User: The target is general secretion pathway protein GspB.

Target sequence: MILEVLVYSERASERLVFISGQKYVEGQRVDGKFVLEAITEEGALLSHEGQRLLLSPRLNPYRPAGRAR

Starting antibody Fv, with heavy (HC) and light (LC) chains each numbered sequentially: VH: QVQLQQSGPGLVKPSQTLSLTCGISGDSISKKGQAWNWLRQSPSRGLEWLGRTDAYYSGDNDYAVSMKSRITINPDTSRNQFSLQLNSVTPEDTAVYYCARVNAYVRVRPLEVFDVWGRGTLVTVSS VL: QSVLTQPPSASGTPGQRVTISCSGSSSKTAGLIANWYQQVPGKPPKLLIYYNKLRQSGVSDRFSGSKSGTSASLAISGLQSEDEADYYCEAWDYSLGEPVFGGGTKLTVL

Predicted structure:
């Protein structure tokens, strides 16, 4: 699962994510298994059988690595 | 409403340093996930991204490959602003310079989404 | 050679639909994820569309975006005189690891 787009808003009706090419809003099922519990400023919070996973938009593997400044 | 206010001299002599400042109102430079960018636009080169800073992560900076040896972008958290310094300028650096925000709330992988722009500052490099 | 290619100009009459293309290459921009900006003369660029098809808040639904392969398109329906502007696509250059912009398209409303 890859988080491609994160749109957060204080208005819950405006929140959305794209995960592996598909659009989801809070409460929808992802990959038939996970429930999208919340869209937050930090990422998409998913749950499955009591386990939680945060998909974060922070990492971009297509940028040069290792730059502190 | 977020606004970016640019300031700095519009005329710079060759071999000198181009210096610009972008002030931020309606938002915080230190907000987690925000990125603060400089771009420029000229008739010959079009729109070019120059670099960015992320002040939340201790000035984590990223610069365009073509500019990397001459450019510095510094956040100033106490004044809620960030600067551009471009060393050793030539007439080819003549352009309109823009500052722009990447919003923490609208993230697209891998792309930068420039949702708020300053008005632009024409900088002419000439003797 | 430009990483992103746009036609230098486009035109239409009021009420018509116009499209503006942005062509990348698989070697530099992959399958092309594009943003679109409008620039009215004398003003900075304004974000219209991101992620090929998502409209920025406050942008008219007359503006829409799509992609096919390594090309993206911006469509403007119900063309108005106020749409006369320059339009730029932006994408990721995977070889440099940074944003790149197309050369821009000047749209004239006849």
């Amino acid at each position: 699962m890859i988080l491609e787009v994160l749109v957060y808003s204080e208005r819950a009706s405006e929140r959305l994510v794209f995960i592996s090419g598909q659009k989801y809003v809070e409460g929808q099922r992802v990959d038939g298994k996970f429930v999208l519990e919340a869209i937050t400023e930090e990422g998409a919070l998913l749950s499955h059988e009591g386990q939680r996973l945060l998909l974060s938009p922070r990492l971009n593997p297509y940028r040069p690595a290792g730059r502190a400044r | 409403q977020v606004q970016l206010q640019q300031s700095g001299p519009g005329l710079v002599k060759p071999s000198q340093t181009l210096s610009l400042t972008c002030g931020i109102s309606g938002d915080s430079i230190s907000k987690k996930g925000q990125a603060w960018n400089w771009l420029r636009q000229s008739p010959s080169r079009g729109l070019e991204w120059l670099g960015r800073t992320d002040a939340y992560y201790s000035g984590d900076n990223d610069y365009a490959v073509s500019m990397k040896s001459r450019i510095t972008i510094n956040p100033d958290t106490s004044r809620n602003q960030f600067s551009l310094q471009l060393n050793s300028v030539t007439p080819e650096d003549t352009a309109v310079y823009y500052c722009a925000r990447v919003n923490a709330y609208v993230r697209v992988r891998p792309l930068e989404v420039f949702d708020v722009w300053g008005r632009g500052t024409l900088v002419t490099v000439s003797s | 050679q430009s990483v992103l290619t746009q036609p230098p100009s486009a035109s239409g009459t009021p009420g018509q639909r116009v499209t503006i293309s942005c062509s990348g290459s698989s070697s530099k921009t992959a399958g092309l994820i594009a943003n679109w900006y409008q620039q009215v003369p004398g003003k900075p660029p304004k974000l219209l569309i991101y992620y090929n098809k998502l409209r920025q808040s406050g942008v008219s639904d007359r503006f829409s975006g799509s992609k096919s392969g390594t090309s993206a398109s911006l469509a403007i329906s119900g063309l108005q005189s106020e749409d006369e502007a320059d339009y730029y696509c932006e994408a990721w250059d995977y070889s440099l690891g940074e944003p790149v912009f197309g050369g821009g398209t000047k749209l004239t409303v006849l």

Expert: All structures and effects on binding here are a prediction model's presumably reasonable guesses, not measurements.

User: What does HC tyrosine 57 to phenylalanine do?

Expert: It is predicted to be severely damaging. In CDR-H2, HC Tyr57 lies against target Arg58 and hydrogen-bonds to it. Losing the hydroxyl may be the cause, but the candidate cannot be placed reliably on the target.

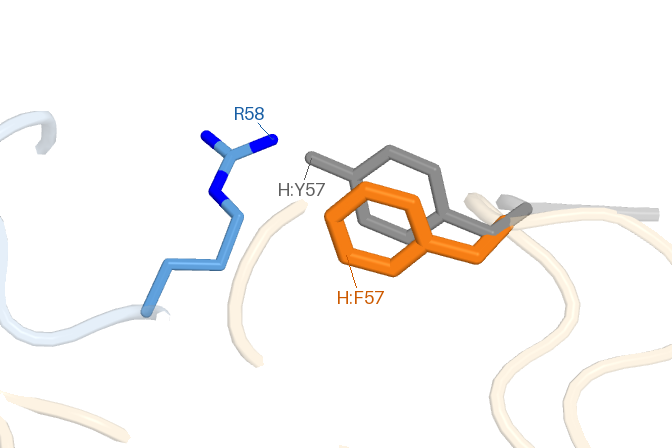
HC tyrosine 57 to phenylalanine is overlaid on the earlier pose by target Arg58, with the old side chain gray, the new orange and the target blue. Each close-up shows one of several predicted models, with close polar atoms joined by dashes; the text counts only contacts that most of the models share.

User: What about HC arginine 52 to glutamate with LC leucine 54 to glycine?

Expert: The pair is predicted to be strongly deleterious. HC Arg52 sits near the like charge of target Arg63, while LC Leu54 in CDR-L2 rests on target Phe18. Glycine presumably forfeits that hydrophobic contact, but no dependable pose emerges, and neither mutation can be blamed alone.

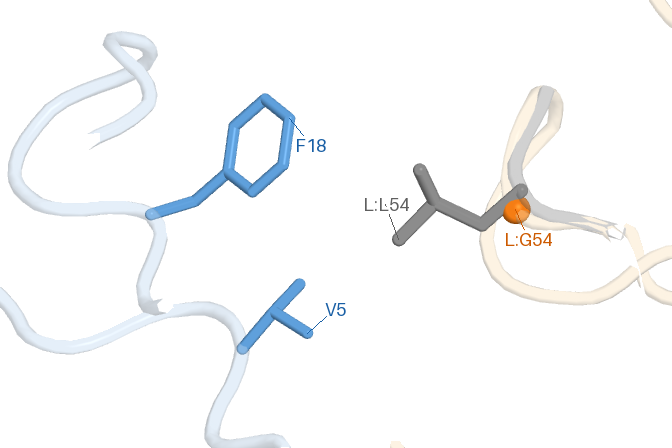
LC leucine 54 to glycine is overlaid on the earlier pose by target Val5 and Phe18.

User: And HC lysine 32 to aspartate with LC leucine 54 to tryptophan?

Expert: This candidate is predicted to be highly damaging, and its placement is uncertain. HC Lys32 in CDR-H1 forms a salt bridge with target Glu42, which aspartate could repel. Tryptophan might also crowd target Phe18.

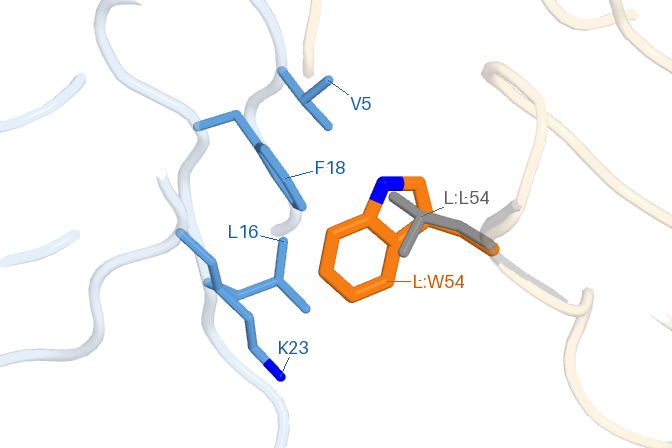
LC leucine 54 to tryptophan is overlaid on the earlier pose by target Leu16 and Phe18.

User: How does HC aspartate 60 to leucine fare?

Expert: A strongly deleterious effect is predicted. HC Asp60 in CDR-H2 only grazes target Arg67, and the leucine version has no trustworthy pose, so the contacts leave this unexplained.

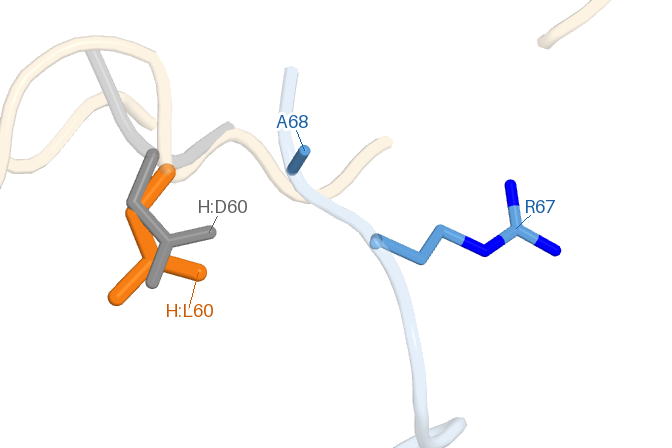
HC aspartate 60 to leucine is overlaid on the earlier pose by target Arg67 and Ala68.

User: What of HC arginine 107 to phenylalanine with HC glutamate 112 to aspartate?

Expert: Together they are predicted to be severely damaging. In CDR-H3, HC Arg107 pairs its backbone with target Leu6 and touches target Pro57, while HC Glu112 forms a salt bridge with target Arg63. The shorter aspartate might not reach, though with two mutations and no reliable pose, that is conjecture.

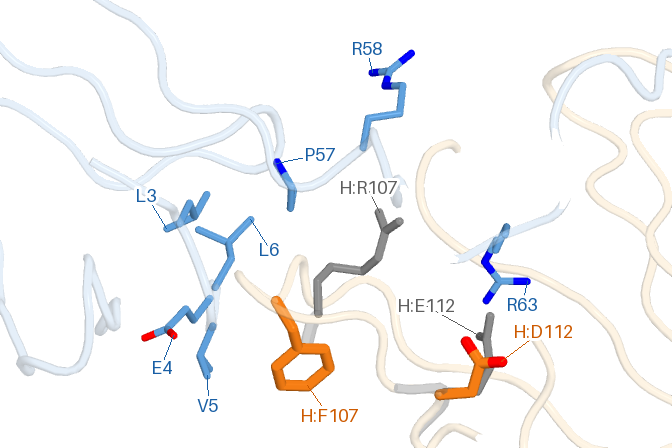
HC arginine 107 to phenylalanine and glutamate 112 to aspartate are overlaid on the earlier pose by target Leu6, Pro57 and Arg63.

User: And HC proline 110 to phenylalanine?

Expert: It is predicted to be beneficial and becomes the running best. This CDR-H3 proline touches target Tyr62 and makes a backbone hydrogen bond to target Asn60. Phenylalanine instead takes over target Pro61 from HC Arg109. Aromatic rings often sit well against proline, which may explain the gain.

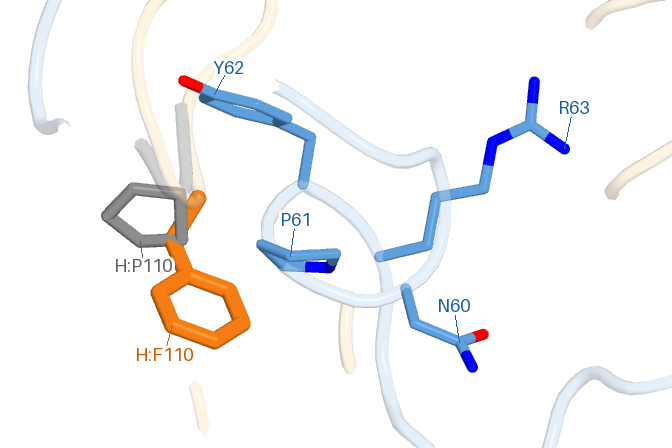
HC proline 110 to phenylalanine is shown with target Asn60, Pro61 and Tyr62.

User: On that background, what does HC tyrosine 105 to phenylalanine do?

Expert: The mutation is predicted to be deleterious. This CDR-H3 residue keeps its backbone bond to target Tyr8 and its packing against target Tyr8 and Glu41, but loses its hydrogen bond to the latter. The polar tip probably matters, even though HC Asp60 gains a salt bridge with target Arg67.

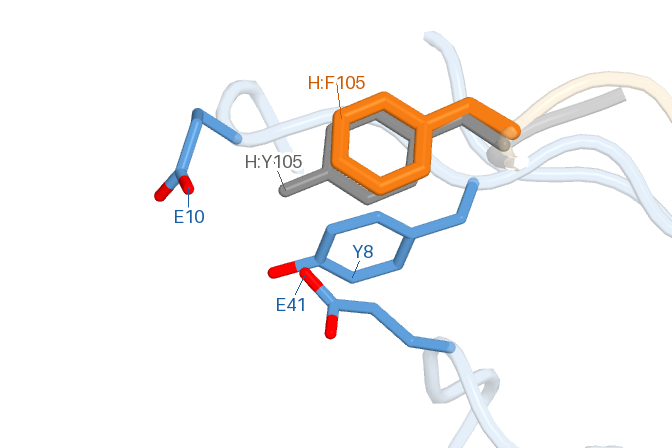
HC tyrosine 105 to phenylalanine is shown with target Tyr8, Glu10 and Glu41.

User: And HC tyrosine 105 to histidine?

Expert: Histidine is predicted to be neutral, so tyrosine stays. It preserves tyrosine's contacts, including the hydrogen bond to target Glu41, suggesting that a ring able to donate such a bond suits this site.

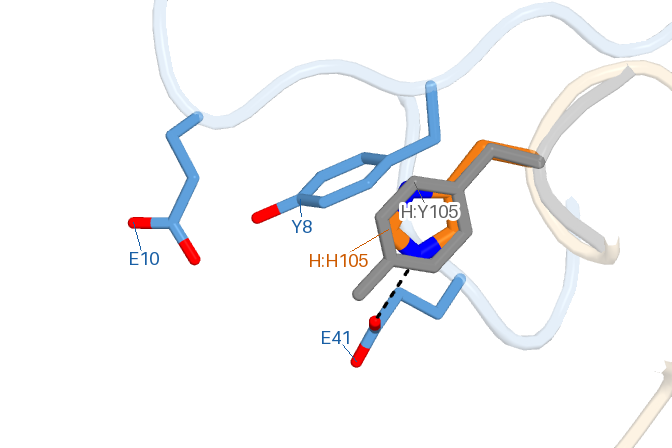
HC tyrosine 105 to histidine appears beside target Tyr8, Glu10 and Glu41.

User: What about HC arginine 52 to glutamine with HC valine 108 to isoleucine?

Expert: They are predicted to be tolerated, without displacing the running best. Glutamine trades the like-charge contact with target Arg63 for a hydrogen bond to target Arg69, and isoleucine rests on target Val5 as valine does. As the pose shifts, LC Leu54 reaches target Leu16 and LC Tyr51 loses its hydrogen bond to target Glu4, so gains and losses may cancel.

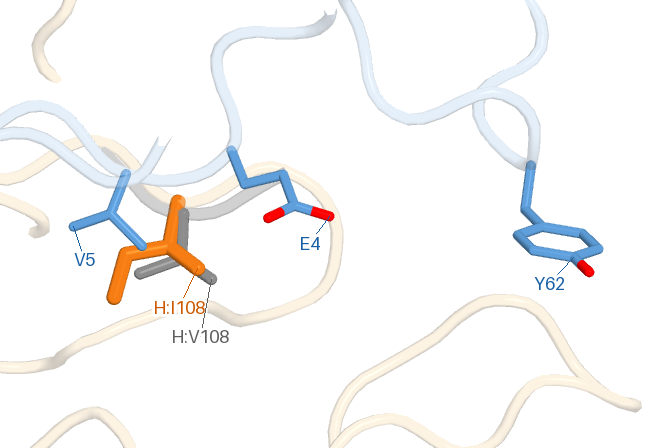
HC valine 108 to isoleucine is shown with target Glu4, Val5 and Tyr62.

User: How about HC arginine 109 to glutamine?

Expert: That is predicted to be damaging. This CDR-H3 position retains its packing and backbone bond with target Glu4 but no longer reaches target Ile2. A shorter, neutral polar side chain may offer too little to replace arginine's reach and charge.

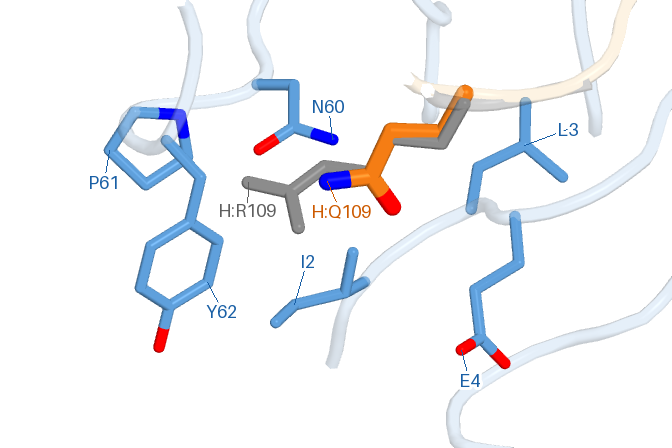
HC arginine 109 to glutamine appears beside target Ile2 and Glu4.

User: And HC serine 58 to aspartate?

Expert: The predicted effect is neutral, and serine stays. In CDR-H2, it only brushes target Arg69, and aspartate makes no lasting contact, so the position seems peripheral.

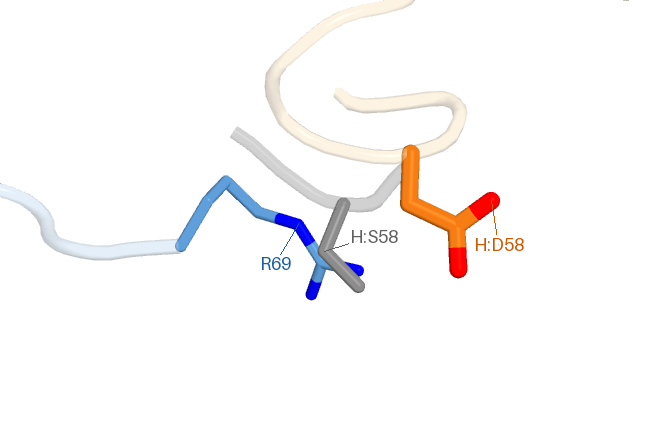
HC serine 58 to aspartate is shown with target Arg69.

User: What does LC leucine 54 to lysine do?

Expert: It is predicted to be strongly deleterious. Leucine lies against target Phe18, whereas the lysine candidate finds no convincing pose. Taken with the glycine and tryptophan candidates, this single mutation suggests that the patch prefers a medium-sized hydrophobic side chain.

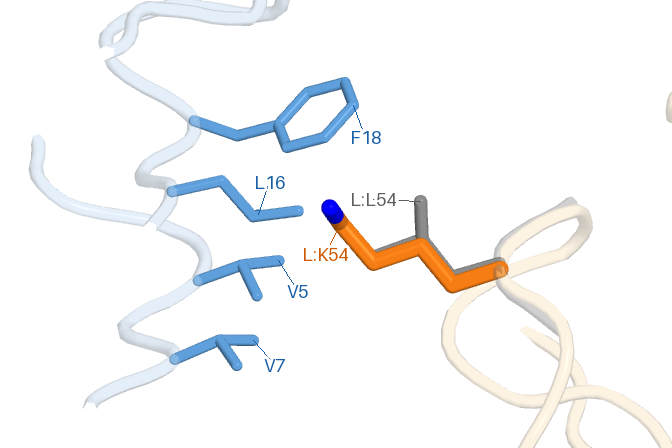
LC leucine 54 to lysine is overlaid on the earlier pose by target Val5, Val7, Leu16 and Phe18.

User: And HC arginine 109 to glutamate?

Expert: The charge reversal is predicted to be severely damaging. The backbone bond survives, but contact with target Ile2 goes and a negative charge now sits beside target Glu4. That repulsion plausibly outweighs a new salt bridge with target Arg58.

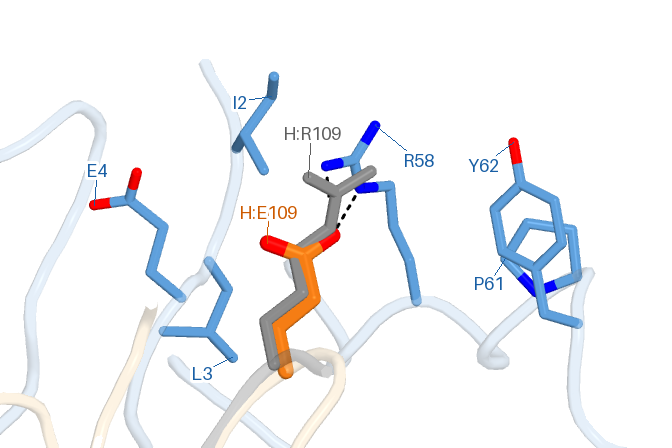
HC arginine 109 to glutamate appears with target Ile2, Glu4 and Arg58.

User: What about HC tyrosine 105 to arginine with HC arginine 107 to leucine?

Expert: This combination is predicted to be highly deleterious. HC Arg105 keeps tyrosine's packing and backbone bond and forms salt bridges with target Glu10 and Glu41, while HC Leu107 still engages target Leu6 and Pro57. These favorable-looking contacts do not explain the result.

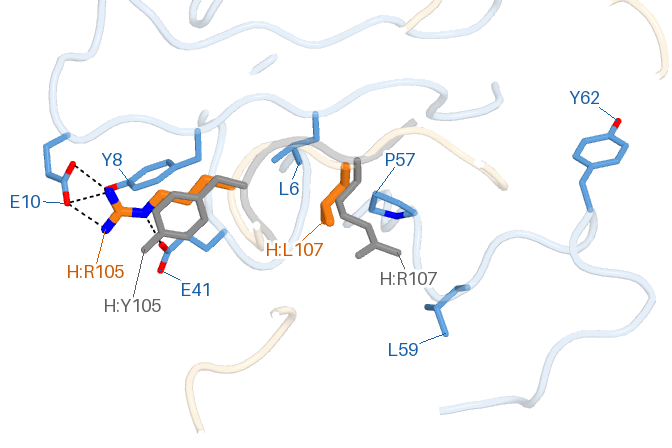
HC tyrosine 105 to arginine and arginine 107 to leucine are shown with target Leu6, Tyr8, Glu10, Glu41 and Pro57.

User: How does HC arginine 107 to tryptophan fare?

Expert: It is predicted to be advantageous, joining HC Phe110 in the running best. Tryptophan keeps the contacts with target Leu6 and Pro57, spreads across target Leu3, Glu4, Val5 and Arg69, and hydrogen-bonds to that arginine's backbone. The pose shifts, separating HC Phe110 from target Pro61 and breaking the bond between LC Tyr51 and target Glu4, but the broad ring's extra packing probably more than compensates.

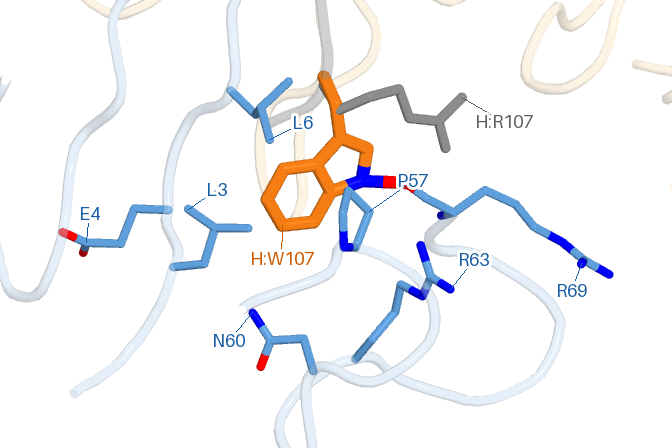
HC arginine 107 to tryptophan is shown with target Leu3, Glu4, Leu6, Pro57 and Arg69.

User: And HC arginine 52 to valine with HC arginine 109 to leucine?

Expert: The pair is predicted to be beneficial, and both are carried forward. Valine makes no steady contact but removes a positive charge near target Arg69, which gains a hydrogen bond to the HC Val106 backbone and loses its salt bridge with HC Asp60. Leucine gives up target Ile2 while keeping target Glu4 and Tyr62. Reduced repulsion may help, but neither mutation can be credited alone.

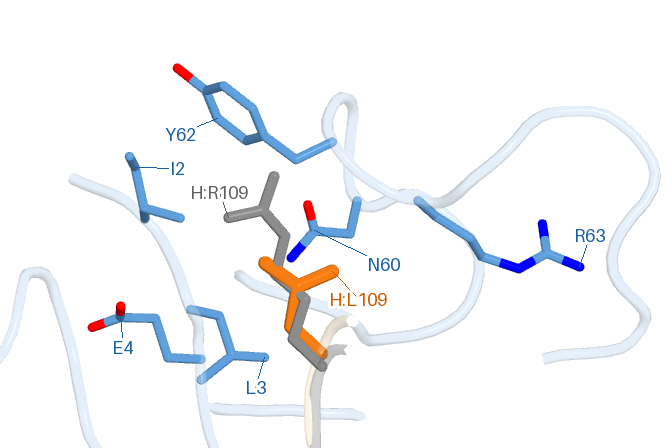
HC arginine 109 to leucine appears with target Ile2, Glu4 and Tyr62.

User: What does HC valine 102 to tyrosine do?

Expert: It is predicted to be very damaging, so valine stays. This CDR-H3 valine hardly reaches target Arg69, whereas tyrosine presses against it, and that arginine's bond to HC Val106 disappears. HC Tyr105 also switches its hydrogen bond from target Glu10 to Glu41. The added bulk may disturb the loop's fit.

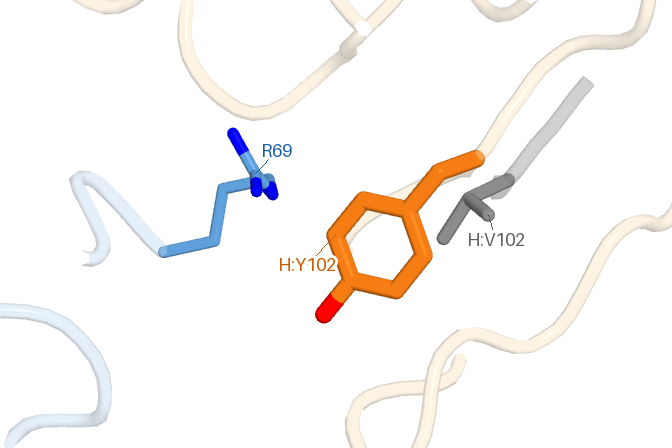
HC valine 102 to tyrosine is shown with target Arg69.

User: Which design is best overall?

Expert: It combines HC arginine 52 to valine, arginine 107 to tryptophan, arginine 109 to leucine and proline 110 to phenylalanine. Together they are predicted to be highly advantageous over the start, with a confidently modelled interface.

Final sequence: VH: QVQLQQSGPGLVKPSQTLSLTCGISGDSISKKGQAWNWLRQSPSRGLEWLGVTDAYYSGDNDYAVSMKSRITINPDTSRNQFSLQLNSVTPEDTAVYYCARVNAYVWVLFLEVFDVWGRGTLVTVSS VL: QSVLTQPPSASGTPGQRVTISCSGSSSKTAGLIANWYQQVPGKPPKLLIYYNKLRQSGVSDRFSGSKSGTSASLAISGLQSEDEADYYCEAWDYSLGEPVFGGGTKLTVL

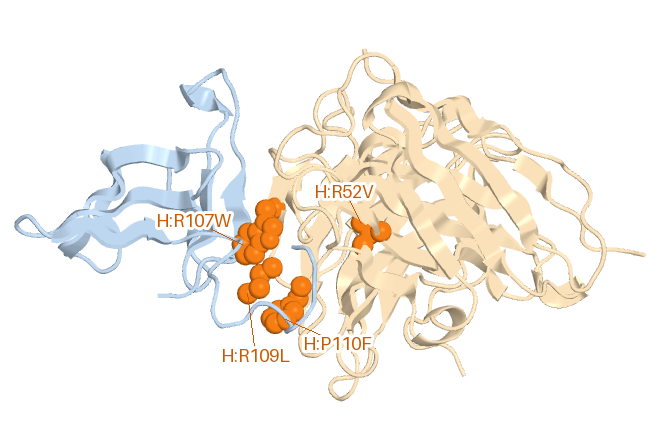
The final complex shows the target in pale blue, the binder in pale orange and the mutated side chains as orange spheres.

User: What does this target want from a binder?

Expert: The predictions favor a CDR-H3 whose backbone pairs with target Tyr8, Leu6 and Glu4 through HC positions 105, 107 and 109. They prefer a hydrogen-bonding ring at HC 105, tryptophan at HC 107, and phenylalanine at HC 110, which ends up against target Tyr62 and Pro64. HC 109 suits arginine, or leucine when accompanied by HC Val52.

Around that loop, they favor keeping HC Tyr57 and Asp60 by target Arg58, and LC Leu54 on target Leu16 and Phe18. HC Lys32 and Glu112 also seem worth retaining, though that evidence comes from paired mutations. They argue against glutamate or glutamine at HC 109, phenylalanine at HC 57 or 105, a bulky ring at HC 102 and lysine at LC 54, and against assuming that extra salt bridges make a better design.